Designing a minibinder against an LPS-assembly lipoprotein

The target was an LPS-assembly lipoprotein from Rhodobacterales, possibly a single domain of it. Its binding site combined an exposed loop with a helical surface rich in arginine.

Target sequence: MSSFNRRRFLLLSALGLAGCGFTPAYAPGGAGNRLQDSIEVDAPSDRPGYLLTRHLEDRLGRAGAARYGLSYAIELSEAPIAISANNVTTRYNVLGEITYALRDLTSGAVLASGKVDSFTSYSTSGTTVATQAAKRDAEARLMVVLGDQIVTRLLAASPDLPA

Starting 70-residue minibinder: EPEFLRRLPPEARERLERLIAEKRAAGDYSAAAQVQFWDEIFAIAGENGAPLPELYREVRRYFDRLPAEQ

Co-folded model of the target and the binder:
Amino acid sequence: MSSFNRRRFLLLSALGLAGCGFTPAYAPGGAGNRLQDSIEVDAPSDRPGYLLTRHLEDRLGRAGAARYGLSYAIELSEAPIAISANNVTTRYNVLGEITYALRDLTSGAVLASGKVDSFTSYSTSGTTVATQAAKRDAEARLMVVLGDQIVTRLLAASPDLPA
Amino acid sequence: EPEFLRRLPPEARERLERLIAEKRAAGDYSAAAQVQFWDEIFAIAGENGAPLPELYREVRRYFDRLPAEQ
Repeated sequence: MSSFNRRRFLLLSALGLAGCGFTPAYAPGGAGNRLQDSIEVDAPSDRPGYLLTRHLEDRLGRAGAARYGLSYAIELSEAPIAISANNVTTRYNVLGEITYALRDLTSGAVLASGKVDSFTSYSTSGTTVATQAAKRDAEARLMVVLGDQIVTRLLAASPDLPA
Repeated sequence: EPEFLRRLPPEARERLERLIAEKRAAGDYSAAAQVQFWDEIFAIAGENGAPLPELYREVRRYFDRLPAEQ
């Protein structure tokens, strides 16, 4: 249901929610709300980057007039974790490490930064196509896990950000 | 004409233009449709050496001008 009338109702609903005077428990003095809809996430250059950027925007909102920029660098690798008696790998870990930095777009100052890591896994199957699909799924799940870690780190840092 | 189209060989430009037209016509912005769309865009760019951050920003800006979908 994406009619023009639905868009107007969504805008009115957003205004109504703001007009309710509701303030979430982590929002008095409002650092968590300050991050919502205020971050421009860096443009991706590949599939893992797109998956990460999409997830970060899903969690943090898209900025119309961003106050902050979020940059990241993704490192992915694989490690075998199960090997058959004939030395054929049957399962892999996909290892991910993301270094991120949140910057004030006006001053350029780094306001928060860090590094997160995790892994997901996939099994090799009997076909190349099935194995590639499993690998892409493991990478997608990994970007969600790492993206959630970044969001958690940014929310934890948000009370200490300048007003 | 968007700058990213000028950087592509004619065949790759036609593929990209077709993908964009199909995306507009379908109007499907589900997670699966978005991943498939961008996966195809990155494949075209990689095959032709296009600068991906610029291509991403140009294609995304094009779709951000669609008021009903935002």

All structures and effects on binding were computed rather than measured, and may be mistaken.

On the binder's third helix, Gln34 lay against target Arg54, Trp38 against target Tyr50, and Phe42 across target Ser45, Asp46, Arg47 and Tyr50, while Asp39 formed a salt bridge with target Arg136. On its fourth helix, Leu52 and Pro53 met target Ser45, Tyr56 covered target Ala43, Pro44 and Tyr50, and Arg60 and Asp64 paired with target Glu57 and Arg62, respectively. Each variant was made by mutating the best binder so far, the incumbent, and was compared with it.

1. With p.Phe37Ala and p.Leu52Asn, predicted affinity fell. Binder Leu52 had rested on target Ser45, whereas Phe37 had no lasting target contact. The variant could not be placed reliably, and lost packing either at the loop or within the binder might have been responsible.

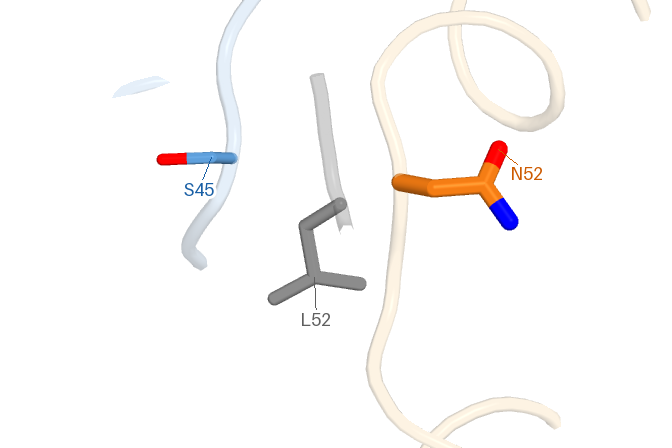
The p.Leu52Asn site beside target Ser45, with the old side chain gray, the new one orange and target residues blue. In every panel, a dashed line is a polar contact in that particular model; the text goes by what most predictions agree on, which may be fewer bonds.

2. The mutation p.Asp39Leu decreased predicted affinity. Leucine has no charge with which to replace the salt bridge to target Arg136, a plausible cause, although no dependable model of the complex emerged.

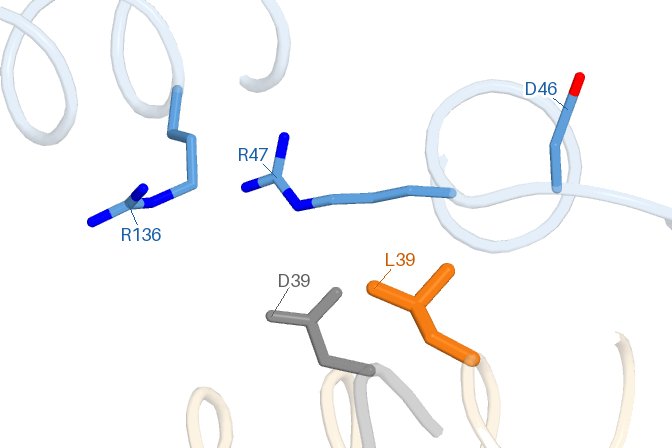
The p.Asp39Leu site with target Asp46, Arg47 and Arg136.

3. A variant combining p.Leu52Pro and p.Tyr56Arg scored below the incumbent. Its binding geometry was uncertain. Proline may have disturbed the fourth helix near target Ser45, and arginine removed a ring that had covered target Ala43, Pro44 and Tyr50; the effects could not be separated.

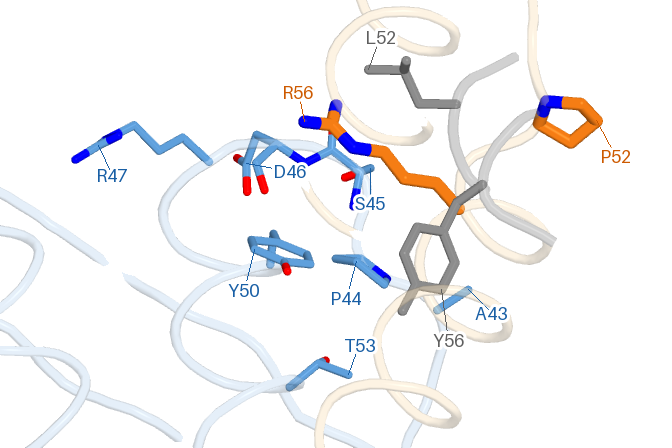
Mutations p.Tyr56Arg and p.Leu52Pro on the earlier pose, with target residues including Ala43, Pro44, Ser45 and Tyr50.

4. Predicted affinity rose with p.Val35Ile, and this variant became the incumbent. Valine had grazed target Arg47, Tyr50 and Leu51, and isoleucine only brushed Arg47 and Tyr50. The contacts thus did not explain the gain, though isoleucine's greater tendency to form helices may have contributed.

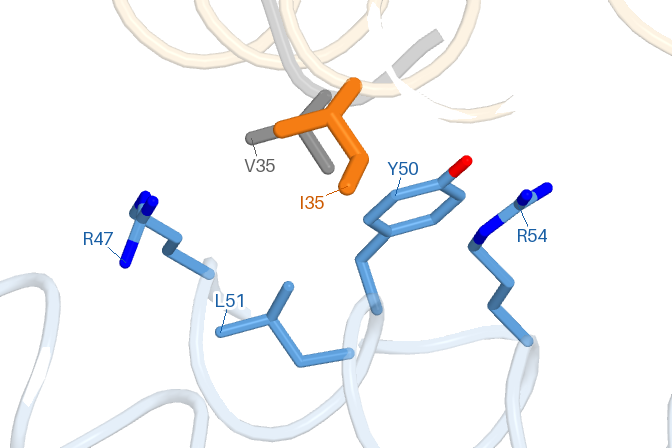
The p.Val35Ile site with target Arg47, Tyr50, Leu51 and Arg54.

5. Together, p.Ala31Asp and p.Tyr56Leu were expected to hurt binding greatly. Binder Ala31 had lightly touched target Arg54, but no reliable pose showed whether aspartate could pair with it. The variant also lacked the ring of binder Tyr56, so either change could have mattered.

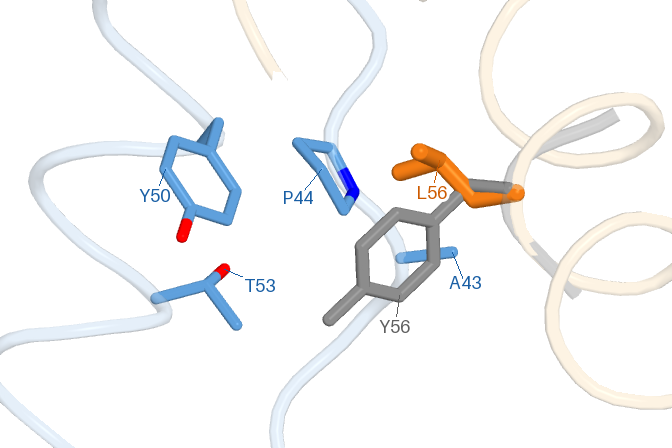
The p.Tyr56Leu site on the earlier pose, with target Ala43, Pro44, Tyr50 and Thr53.

6. Alone, p.Tyr56Leu also scored far below the incumbent, and again left the pose unresolved. This mutation therefore sufficed for a large loss. Although hydrophobic, leucine probably could not reproduce tyrosine's broad, flat contact with target Ala43, Pro44 and Tyr50.

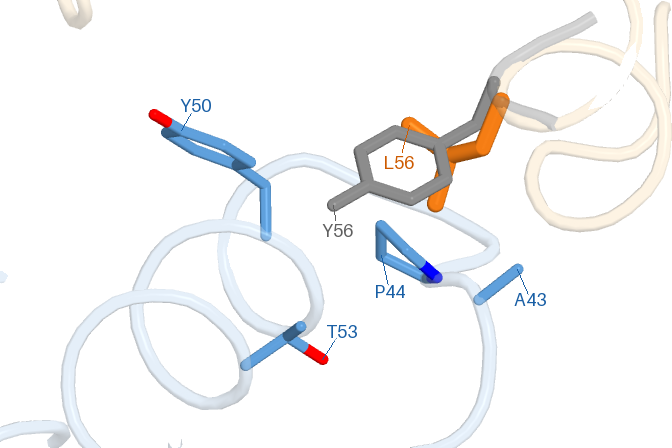
The single p.Tyr56Leu mutation on the earlier pose, near target Ala43, Pro44, Tyr50 and Thr53.

7. After p.Asp39Tyr, predicted affinity fell steeply. In the incumbent, binder Asp39 paired with both target Arg47 and Arg136. A bulky neutral ring presumably suited that positive patch poorly, but its placement could not be established.

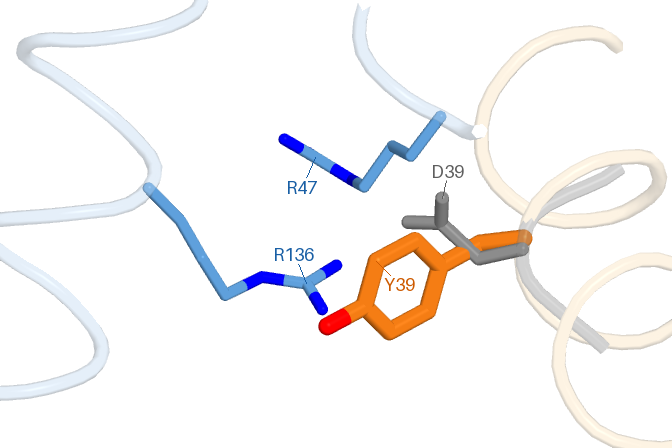
The p.Asp39Tyr site on the earlier pose, with target Arg47 and Arg136.

8. The mutation p.Ala45Gly greatly increased predicted affinity and joined Ile35 in the incumbent. Neither residue at this third-helix position made steady contact with the target, but the binder shifted. Its Ile35 settled against target Tyr50, and its Phe42 gained packing on target Pro44 and Ser45 while leaving Arg47 and Tyr50. Glycine's backbone freedom may have permitted this adjustment.

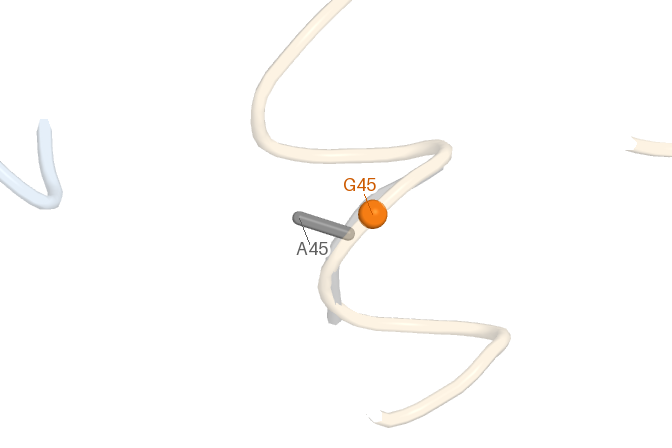
The p.Ala45Gly site, with the old binder laid onto the new pose and no target residue near enough to draw.

9. Pairing p.Glu17Arg with p.Tyr62Phe left predicted affinity about the same, and neither was kept. The pose moved, but these positions in the binder's second and fourth helices lacked lasting target contacts before and after, consistent with tolerance of the reversed charge and lost hydroxyl.

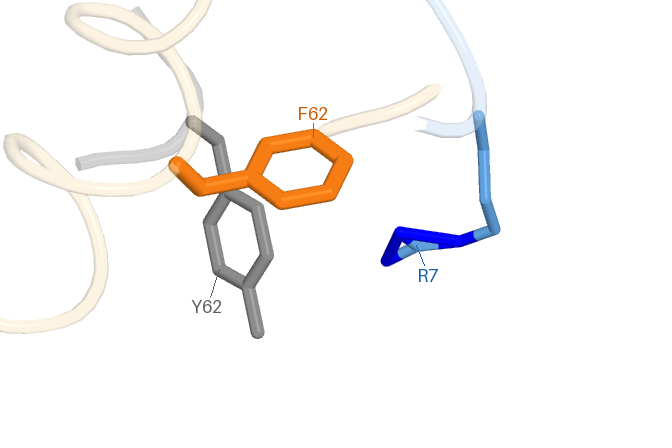
The p.Tyr62Phe site with target Arg7, the old binder laid onto the new pose.

10. Predicted affinity decreased sharply with p.Arg13Ile and p.Leu52Asp. Binder Arg13, in the second helix, had no regular target partner, while Leu52 had lain against target Ser45. A carboxylate there could have been costly to shield from water, but the pose was unreliable and neither mutation was isolated.

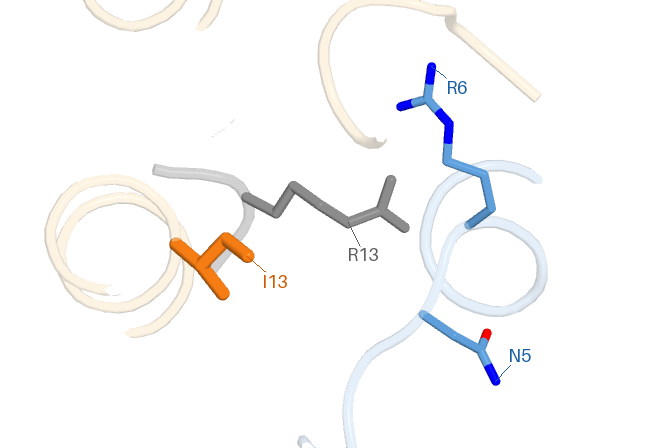
The p.Arg13Ile site on the earlier pose, with target Asn5 and Arg6.

11. The p.Asp39Asn variant scored far below the incumbent. In a shifted pose, asparagine still touched target Arg47, but the salt bridge was gone. Because asparagine nearly matches aspartate in size, the result pointed to negative charge as the important property.

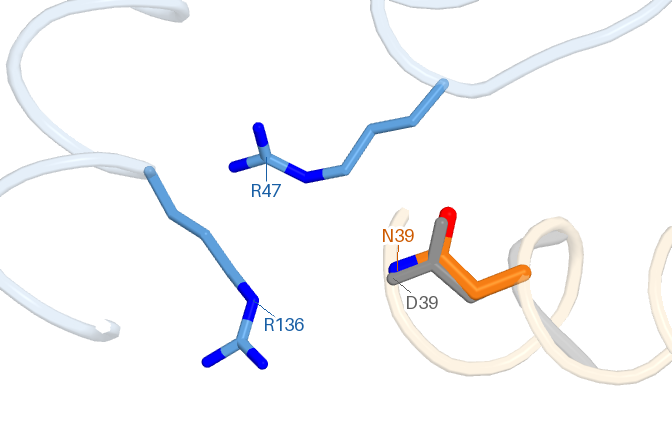
The p.Asp39Asn site with target Arg47 and Arg136.

12. With p.Leu5Tyr and p.Ile35Glu, predicted affinity held roughly steady, so the incumbent stayed. Binder position 5, in the first helix, made no steady target contact. Glu35 kept isoleucine's packing on target Tyr50 and Leu51 and added salt bridges to Arg47 and Arg54. As the binder moved, however, its Asp39 lost the bridge to target Arg47 and its Tyr56 left target Tyr50, possibly cancelling the gains.

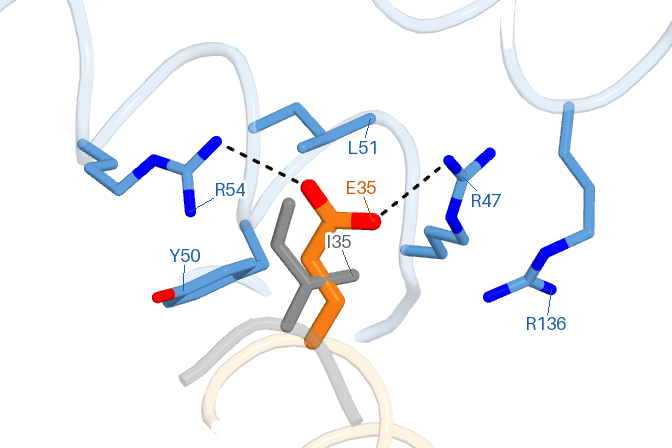
The p.Ile35Glu site with target Arg47, Tyr50, Leu51, Arg54 and Arg136.

13. The combination of p.Arg65Lys and p.Leu66Ile scored about level with the incumbent and was set aside. These conservative changes, at the end of the fourth helix and in the following loop, shifted the pose, but neither position engaged the target before or after.

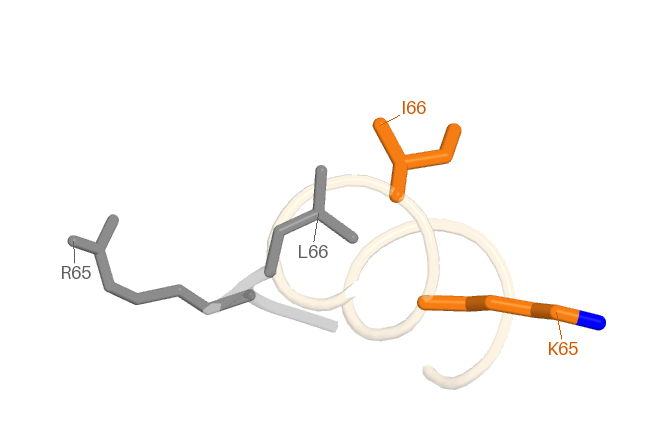
Mutations p.Leu66Ile and p.Arg65Lys, with the old binder laid onto the new pose and no target residue near enough to draw.

14. The mutation p.Leu52Gly was expected to hurt binding. Leucine's packing on target Ser45 gave way to glancing contacts with Pro44 and Ser45 in an altered pose. Removing the side chain probably cost useful surface and may have loosened the helix.

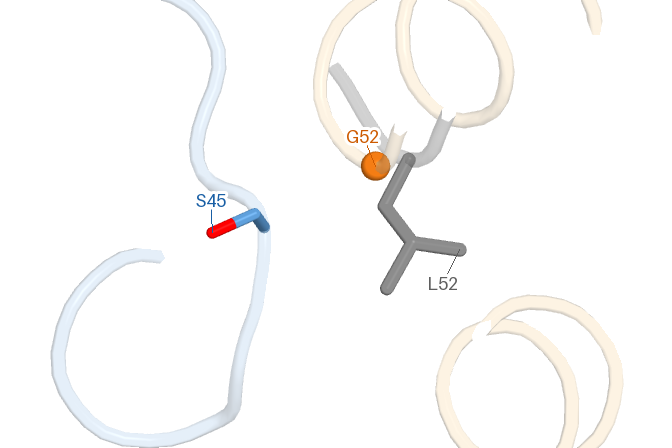
The p.Leu52Gly site beside target Ser45.

15. With p.Leu5Tyr and p.Phe42Tyr, predicted affinity increased, and both were carried forward. Binder Tyr42 retained the packing on target Pro44, Ser45 and Asp46, reached Tyr50, and hydrogen-bonded to the Pro44 backbone. In the adjusted pose, binder Gln34 met target Arg54, and target Tyr50 traded contacts with binder Ile35 and Tyr56 for packing and a hydrogen bond with binder Asp39. Since position 5 still lacked a target partner, the Tyr42 hydroxyl was the likelier contributor, though it was never tested alone.

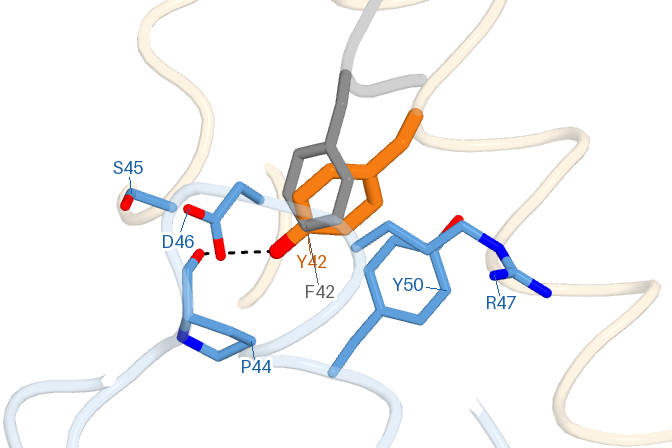
The p.Phe42Tyr site with target Pro44, Ser45, Asp46, Arg47 and Tyr50.

16. Introducing p.Asp39Ser caused a large fall in predicted affinity. Binder Asp39 had bridged target Arg47 and Arg136 while hydrogen-bonding to Tyr50. Short, neutral serine probably could not sustain this network, and no trustworthy pose was found.

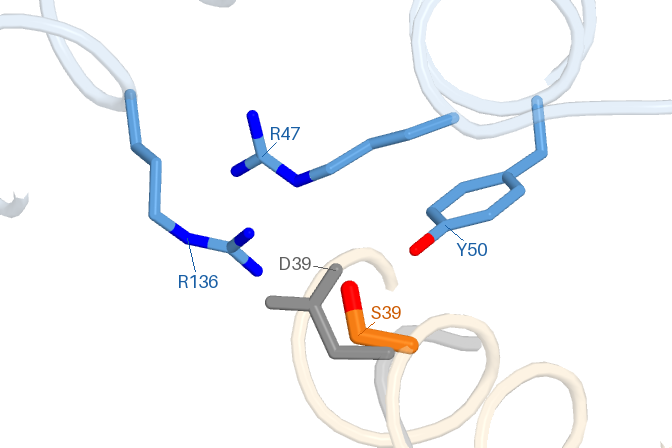
The p.Asp39Ser site on the earlier pose, with target Arg47, Tyr50 and Arg136.

17. The p.Ile35Asp variant scored far below the incumbent. Aspartate exchanged packing on target Leu51 for salt bridges to Arg47 and Arg136. The binder shifted, and its Ala31 gained a backbone hydrogen bond to target Arg54, but its Gln34 left that residue. Binder Asp39 also lost its bridge to target Arg47 and its hydrogen bond to Tyr50, suggesting that the new carboxylate competed with a better-placed one.

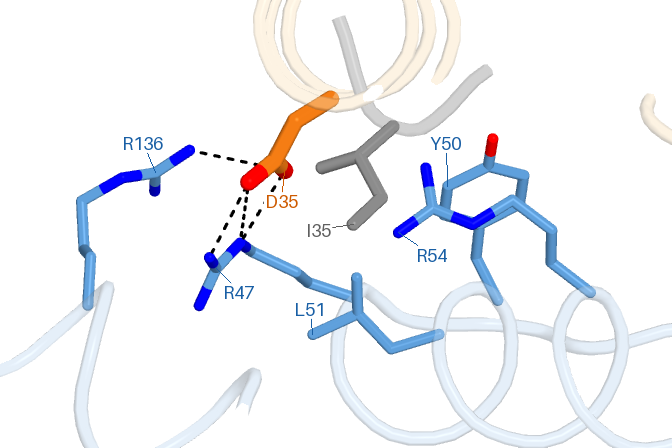
The p.Ile35Asp site with target Arg47, Tyr50, Leu51, Arg54 and Arg136.

The best design was variant 15, carrying p.Leu5Tyr, p.Val35Ile, p.Phe42Tyr and p.Ala45Gly. Its predicted affinity was far above that of the starting binder, and its interface was modelled with confidence.

Final sequence: EPEFYRRLPPEARERLERLIAEKRAAGDYSAAAQIQFWDEIYAIGGENGAPLPELYREVRRYFDRLPAEQ

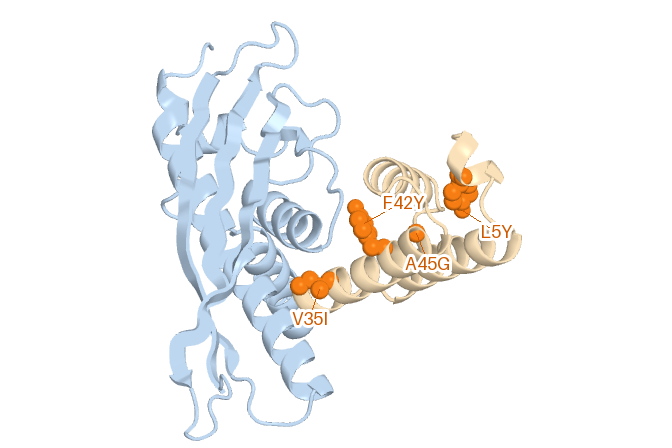
The final complex, with the target pale blue, the binder pale orange and side chains that differ from the start as orange spheres.

Against this target, the predictions favored aspartate at binder position 39, facing target Arg47, Arg136 and Tyr50, and tyrosine at position 56, covering target Ala43 and Pro44. They also favored leucine at binder position 52 against target Ser45, isoleucine at 35 beside target Leu51, glycine at 45 despite its lack of direct contact, and probably tyrosine at 42 to hydrogen-bond with the target loop. Binder Gln34, Trp38, Pro53, Arg57, Arg60 and Asp64 completed the modelled interface but were never varied. The predictions argued against neutralizing binder Asp39, replacing the ring of Tyr56 or trimming Leu52. Extra salt bridges from position 35 brought no predicted benefit in variants where Asp39 lost its hold on target Arg47.